The target is spore coat protein Z from Bacillales.

Target sequence: MTCGGKYDSGNCVSDILREIADAQSDLLNDCVTSCEQSIADLLGDTSPSNNLDTVPVILYCKGTCKPFKGYGVPADDLGDAFASFYFRVKSVDKDNCAVLELLREEDDHGKDHKDHNQKDPRSPVQQNTSDLEVTGVCITVDLDCFCHITCLPAISAF

Starting minibinder: SEALEEQVREELADEQELLRHKAENGEADRMTTIMPMEFEGRRLIVQADMTLLPSGEIEMDVRVLN

All structures and outcomes here are computed, and no measurement has confirmed that binding rises or falls as predicted.

## Mutant 1: positions 33 and 36

What happens when the binder's first strand takes T33→R and P36→S?

Predicted binding is reduced. The pair adds a positive charge and frees the backbone from a proline ring, but neither mutant nor parent can be placed reliably on the target, so contacts offer no explanation. The starting sequence remains the working design.

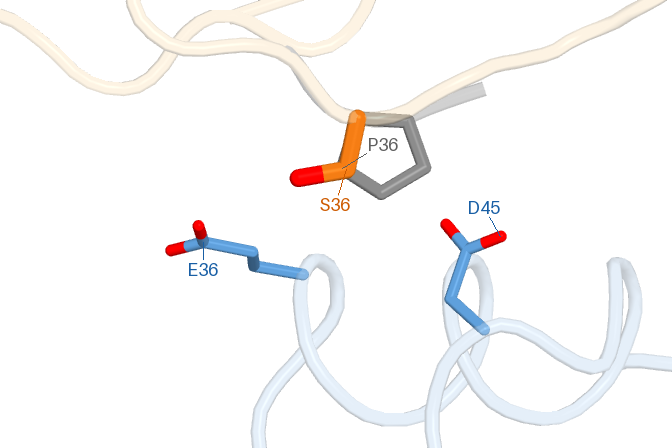
P36→S near target E36 and D45, with the old binder laid onto the new pose; in all close-ups the old side chain is gray, the new one orange and the target's residues blue. Only one of the repeated predictions is pictured each time, with dashes for its possible hydrogen bonds; a bond that most other predictions lack is treated as absent in the text.

## Mutant 2: positions 28 and 65

How does the binder fare with the loop mutations A28→N and L65→H?

It comes out behind in the prediction. Both trade a nonpolar side chain for a polar one, but the binding mode is still uncertain and the cause cannot be traced. Neither is kept.

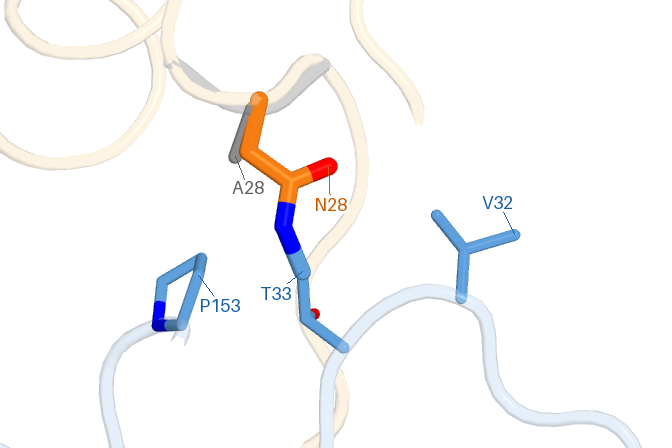
A28→N near target V32, T33 and P153, with the old binder laid onto the new pose.

## Mutant 3: position 30

What does R30→S do on its own in the binder's first strand?

The predicted effect is negative. Serine lacks arginine's reach and charge, though without a dependable model of either complex there is no telling which matters. R30 stays.

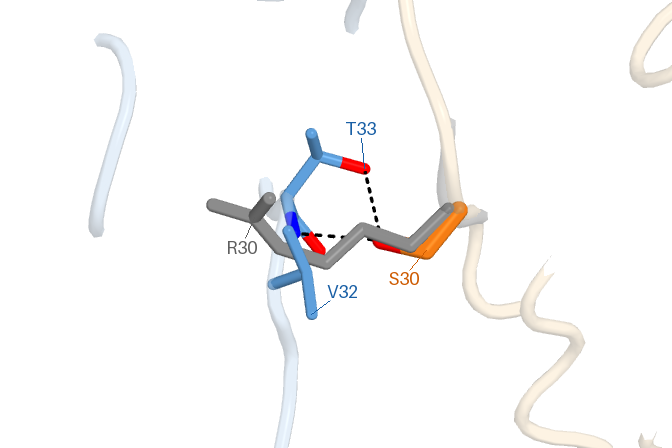
R30→S near target V32 and T33, with the old binder laid onto the new pose.

## Mutant 4: positions 15 and 65

What follows from E15→S in the binder's helix together with L65→Q near its C-terminus?

Predicted binding is reduced. Small and neutral replaces long and acidic at 15, while 65 turns polar. No clear interface emerges to explain the result, and both are dropped.

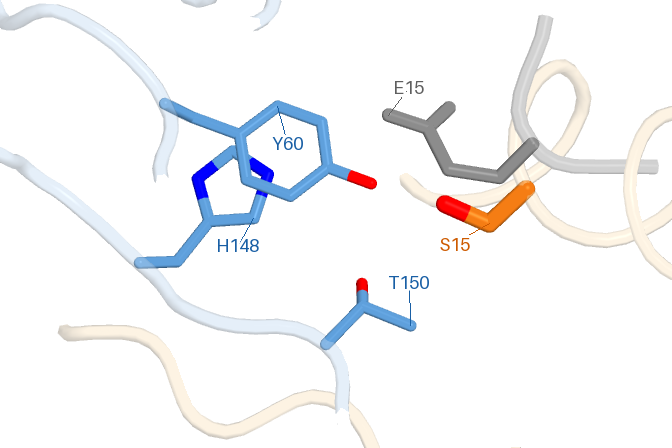
E15→S with target Y60, H148 and T150.

## Mutant 5: positions 15 and 45

How does E15→Y perform alongside I45→E in the binder's second strand?

This mutant falls behind in the prediction. The helix gains an aromatic ring and the strand trades a hydrophobic side chain for an acid. Its placement remains unresolved, so neither can be singled out. The working design is still the starting sequence.

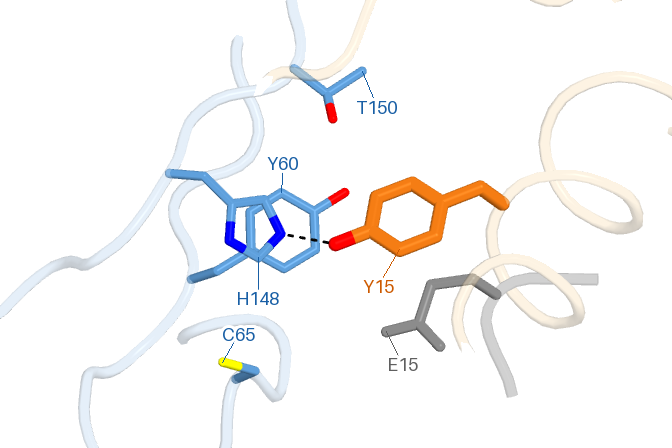
E15→Y with target Y60, C65, H148 and T150.

## Mutant 6: positions 15 and 52

What is the effect of E15→H combined with L52→M in the binder's second strand?

Predicted binding is improved. A well-defined complex now appears, with binder H15 lying against target Y60 and H148 and hydrogen bonding to both. Histidine offers a flat ring with polar nitrogens, a plausible match for these aromatic, polar strand residues. Binder M52 has no consistent contact with the target, which points toward H15, although the two are not tested apart. Both enter the working design.

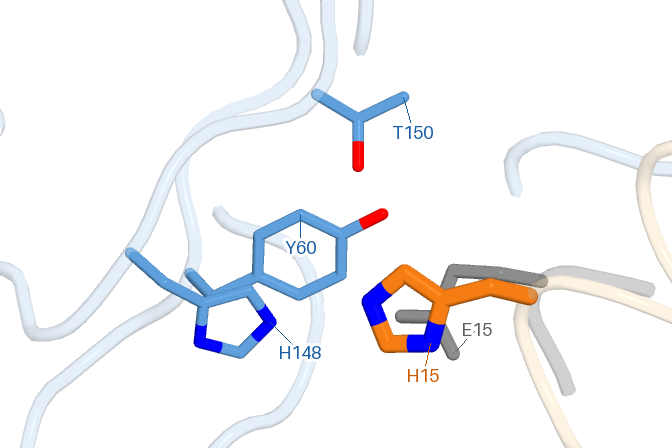
E15→H with target Y60, H148 and T150.

## Mutant 7: positions 31 and 47

What happens with M31→Q in the binder's first strand and Q47→I in its second?

Predicted binding is sharply reduced, and the complex loses its definition. Binder M31 rests on target T150 in the working design, while Q47 has no lasting target contact. Polar glutamine may replace methionine poorly there, but isoleucine at 47 could also contribute. Neither is kept.

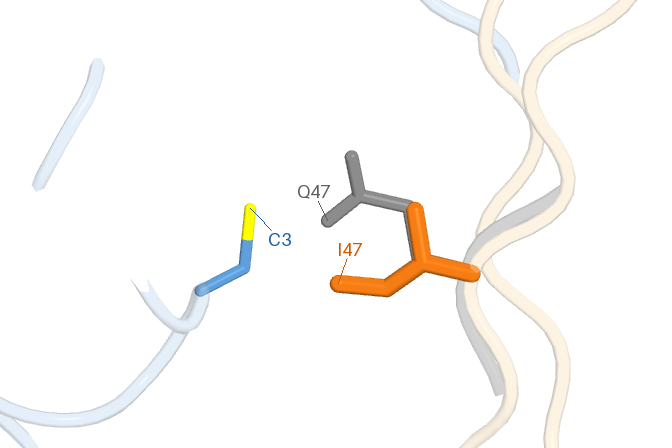
Q47→I near target C3, with the mutant laid onto the earlier design's pose.

## Mutant 8: positions 14 and 36

How does the binder respond to D14→Q in its helix plus P36→A in its first strand?

The predicted effect is strongly negative, leaving no trustworthy docking. Binder D14 has no regular partner on the target, and P36 only grazes target C12, C147 and H148. Such light contacts explain little, although proline may help shape the strand. Both mutations are discarded.

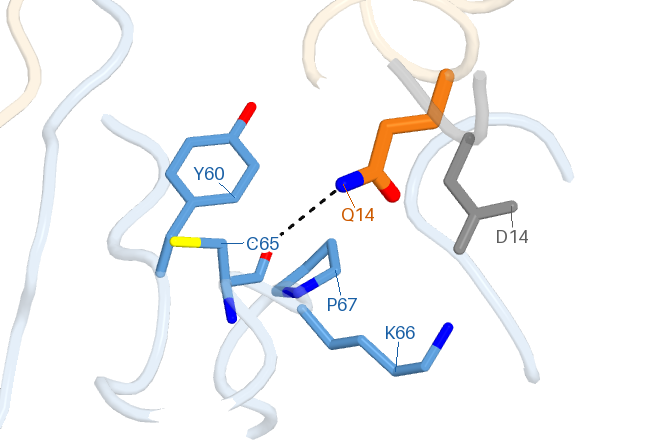
D14→Q with target Y60, C65, K66 and P67.

## Mutant 9: position 15

What does H15→M alone do in the binder's helix?

The mutant comes out far behind in the prediction and can no longer be positioned with confidence. Methionine has neither the ring nor the nitrogens that histidine presents to target Y60 and H148. Since nothing else changes, this suggests that the site wants more than a nonpolar filler. H15 stays.

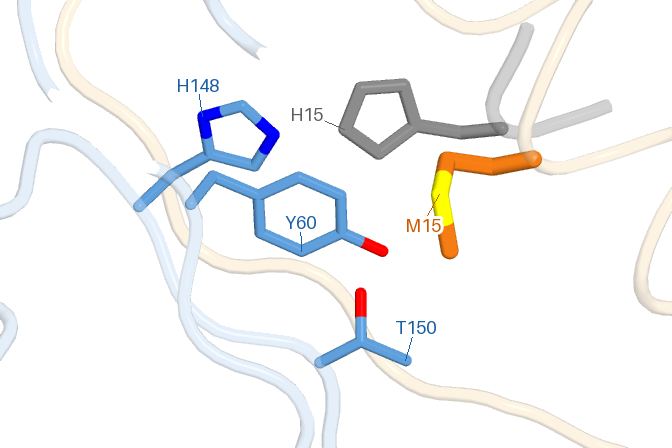
H15→M with target Y60, H148 and T150.

## Mutant 10: positions 27 and 45

What comes of E27→Q in a binder loop together with I45→M?

Predicted binding is reduced. Binder E27 lies along target N128, T129 and S130, hydrogen bonding to both the side chain and backbone of T129. Q27 keeps the side-chain bond and adds one to N128, but loses the backbone bond. A charged carboxylate may be the better acceptor for this loop. Binder M45 meets target C12 as I45 does, though it may share the cost. Neither is adopted.

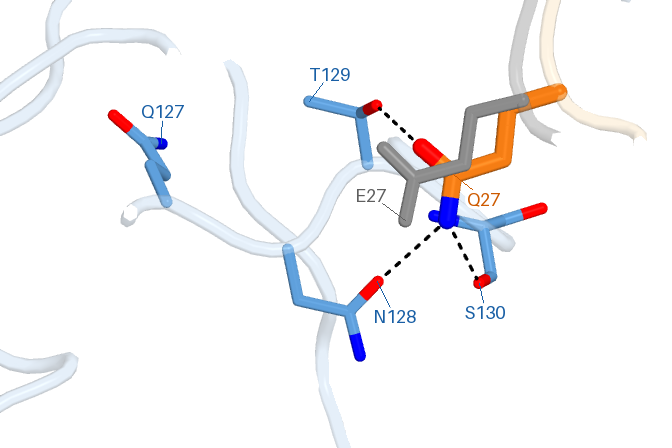
E27→Q with target Q127, N128, T129 and S130.

## Mutant 11: position 30

How does the binder fare with R30→L alone?

Predicted binding drops steeply, and the binding mode becomes uncertain. Binder R30 leans on target P153, a contact that leucine might seem able to make. With serine also unfavorable here, arginine's length or charge may matter in ways this contact does not reveal. R30 is retained.

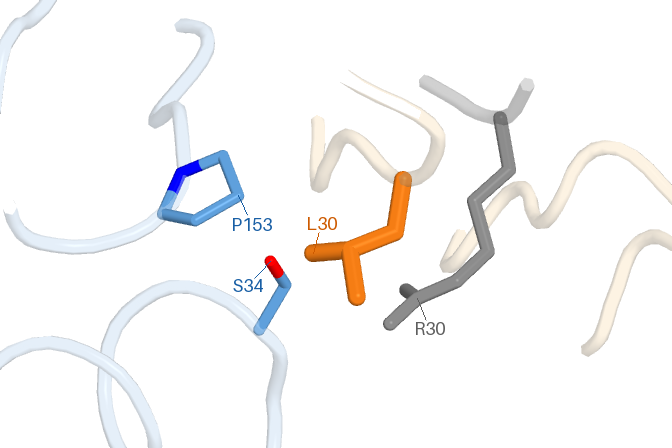
R30→L with target S34 and P153.

## Mutant 12: positions 32 and 47

What is the result of T32→N and Q47→A, on the binder's first and second strands?

The predicted effect is large and negative, with no reliable complex. Binder T32 pairs with target C151 through a backbone hydrogen bond. Asparagine has the same backbone atoms but favors strands less than β-branched threonine, so it may loosen that pairing. Binder Q47 makes no sustained target contact, yet its role cannot be excluded. Both are dropped.

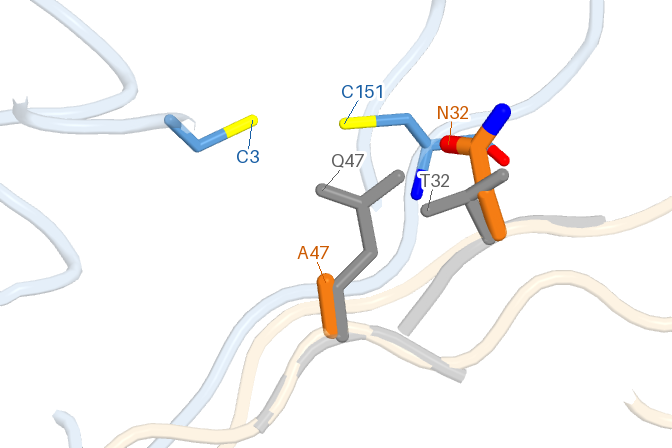
T32→N and Q47→A near target C3 and C151, with the mutant laid onto the earlier design's pose.

## Mutant 13: positions 15 and 36

What happens when the binder carries H15→Y with P36→L?

It lands far behind in the prediction, without a settled position on the target. Tyrosine keeps a ring at 15 but is larger and places its polar group farther out, perhaps fitting target Y60 and H148 poorly. Removing binder P36, with its faint contacts around target C147, could also be responsible. The working design stands.

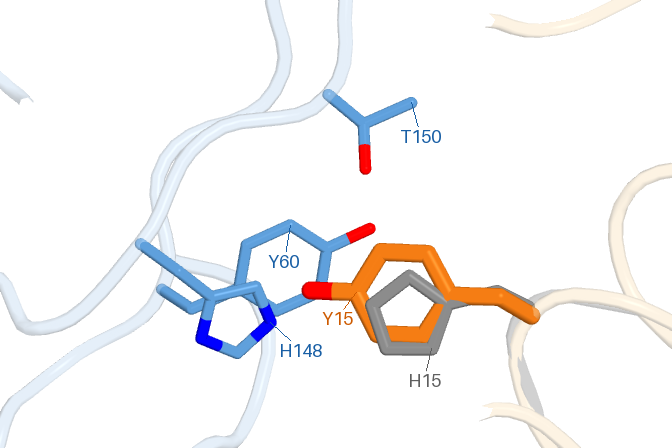
H15→Y near target Y60, H148 and T150, with the mutant laid onto the earlier design's pose.

## Mutant 14: position 35

What does M35→F do in the binder's first strand?

Predicted binding is improved. Old and new side chains both sit against target H148, but a rigid phenyl ring probably covers the histidine better than flexible methionine. The gain comes even though binder H15 loses its hydrogen bond to target Y60, so that bond appears dispensable. F35 joins the working design.

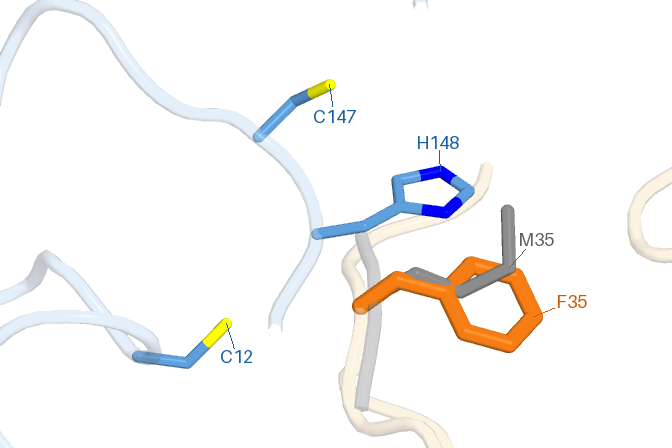
M35→F with target C12, C147 and H148.

## Mutant 15: positions 22 and 34

How do K22→M in the binder's helix and I34→V in its first strand turn out?

Predicted binding is greatly reduced, and no dependable interface remains. Binder K22 hydrogen bonds to target T129 and the backbone of P124 and Q127, which methionine's side chain cannot do. Binder I34 nestles against target C12, I16 and C35 while its backbone pairs with I149, and the shorter valine may leave a gap. Either could explain the loss, and neither is kept.

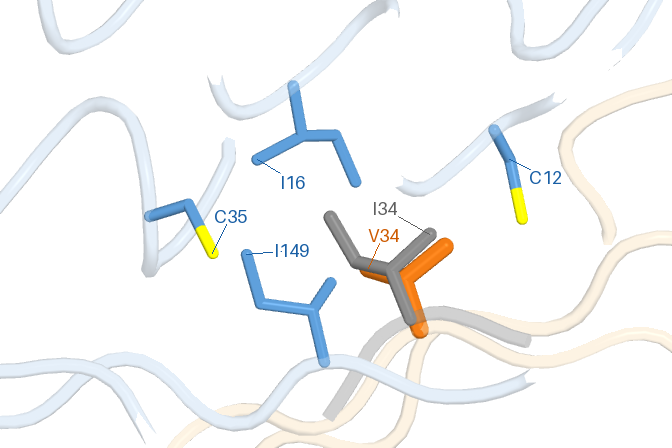
I34→V with target C12, I16, C35 and I149.

## Mutant 16: positions 30 and 45

What is the effect of R30→H with I45→Y on the binder's strands?

The prediction puts this mutant far behind and leaves its docking in doubt. In the working design, binder R30 touches target P153, and I45 touches target C3 and C12. Histidine lacks arginine's reach, while tyrosine may crowd the cysteines. Their effects cannot be separated, and both are set aside.

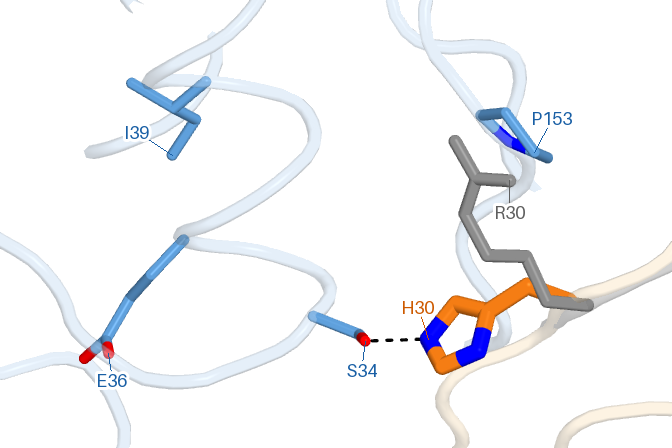
R30→H with target S34, E36, I39 and P153.

## Mutant 17: positions 28 and 47

What follows from A28→Y in a binder loop together with Q47→E?

Predicted binding is greatly improved. Binder A28 only brushes target P153, whereas Y28 lies against target Y86 and L152 and hydrogen bonds to Y86. Tyrosine suits such a patch, with a ring for the nonpolar surface and a hydroxyl for the polar group. Binder 47 has no persistent target contact before or after, so Y28 is the likelier cause, though it is not tested alone.

Elsewhere, binder K22 gains contact and a backbone hydrogen bond with target V125, and binder T33 reaches target H148. Binder E27 and R30 lose touch with target S130 and P153, respectively. Both mutations enter the working design.

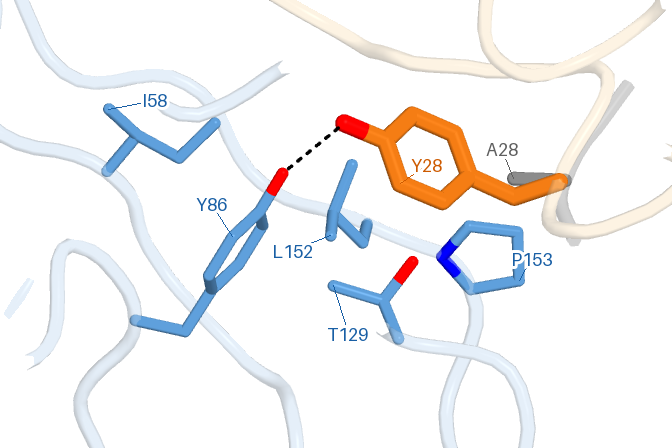
A28→Y with target I58, Y86, T129, L152 and P153.

## Mutant 18: positions 35 and 43

How does the binder fare with F35→D and, in its second strand, R43→H?

The predicted effect is negative. Binder D35 still meets target H148, but a small carboxylate presumably covers it less well than a ring. Binder H43 also gives up R43's glancing contact with target G10. Binder T33 parts from H148, while E27 and I34 gain contact with target S130 and I149, respectively. Neither mutation is carried forward.

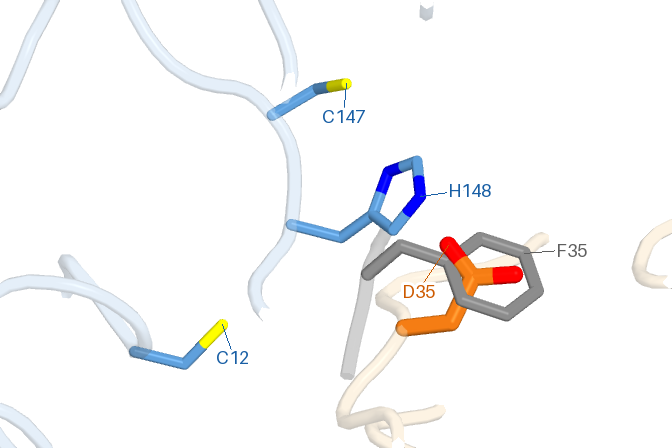
F35→D with target C12, C147 and H148.

## Mutant 19: positions 35 and 45

What happens with F35→W and I45→F on the binder's strands?

Predicted binding is much reduced. Binder W35 remains against target H148, but F45 loses I45's contact with target C12 and only skims G10. Binder T33 again leaves H148, and E27 regains target S130. The extra bulk may disturb the fit, though neither ring can be blamed alone. Both are dropped.

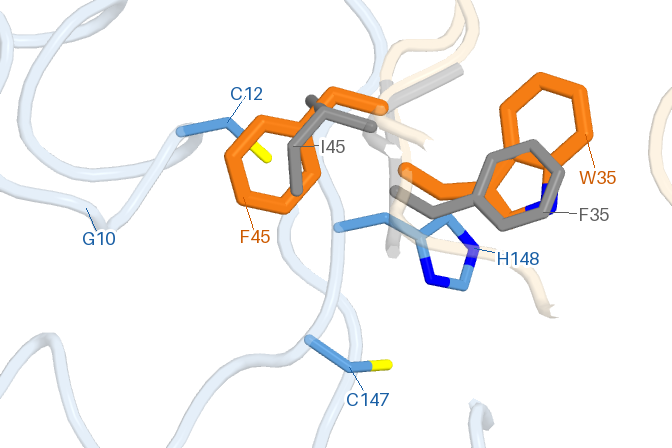
F35→W and I45→F with target G10, C12, C147 and H148.

## What the predictions favor

The best design overall is mutant 17, carrying E15→H, A28→Y, M35→F, Q47→E and L52→M. Its predicted binding is far better than that of the starting sequence, and its modelled interface is well defined.

Final sequence: SEALEEQVREELADHQELLRHKAENGEYDRMTTIFPMEFEGRRLIVEADMTMLPSGEIEMDVRVLN

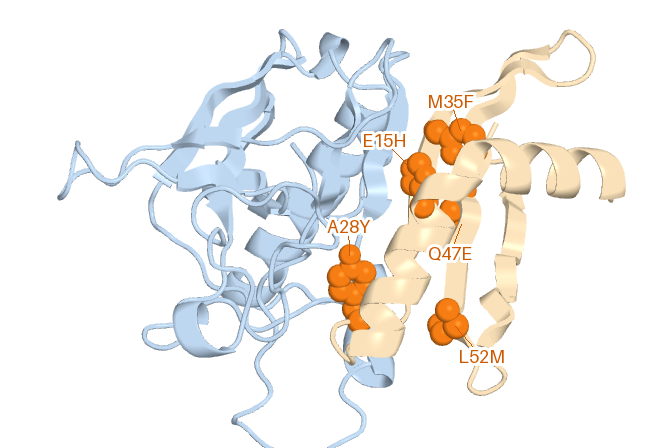
The final complex, with the target pale blue, the binder pale orange and the side chains that differ from the start as orange spheres.

The predictions favor a binder strand that pairs with the target's own, through the backbones of binder T32 and I34 with target C151 and I149. Along it, binder M31 and T33 meet target T150, while aliphatic I34 covers target C12 and I16, joined at C12 by binder I45.

Rings are favored at three binder positions: histidine at 15 against target Y60 and H148, phenylalanine at 35 against H148, and tyrosine at 28 against Y86 and L152. The target loop from P124 to T129 takes hydrogen bonds from binder K22 and E27, while binder L18 and H21 lie against its V125.

The predictions argue against methionine at binder 15 and serine or leucine in place of R30. On weaker evidence from paired mutations, they also discourage removing the charges at binder 22 and 27, replacing P36, shortening I34, putting aspartate or tryptophan at 35, or placing an aromatic ring at 45.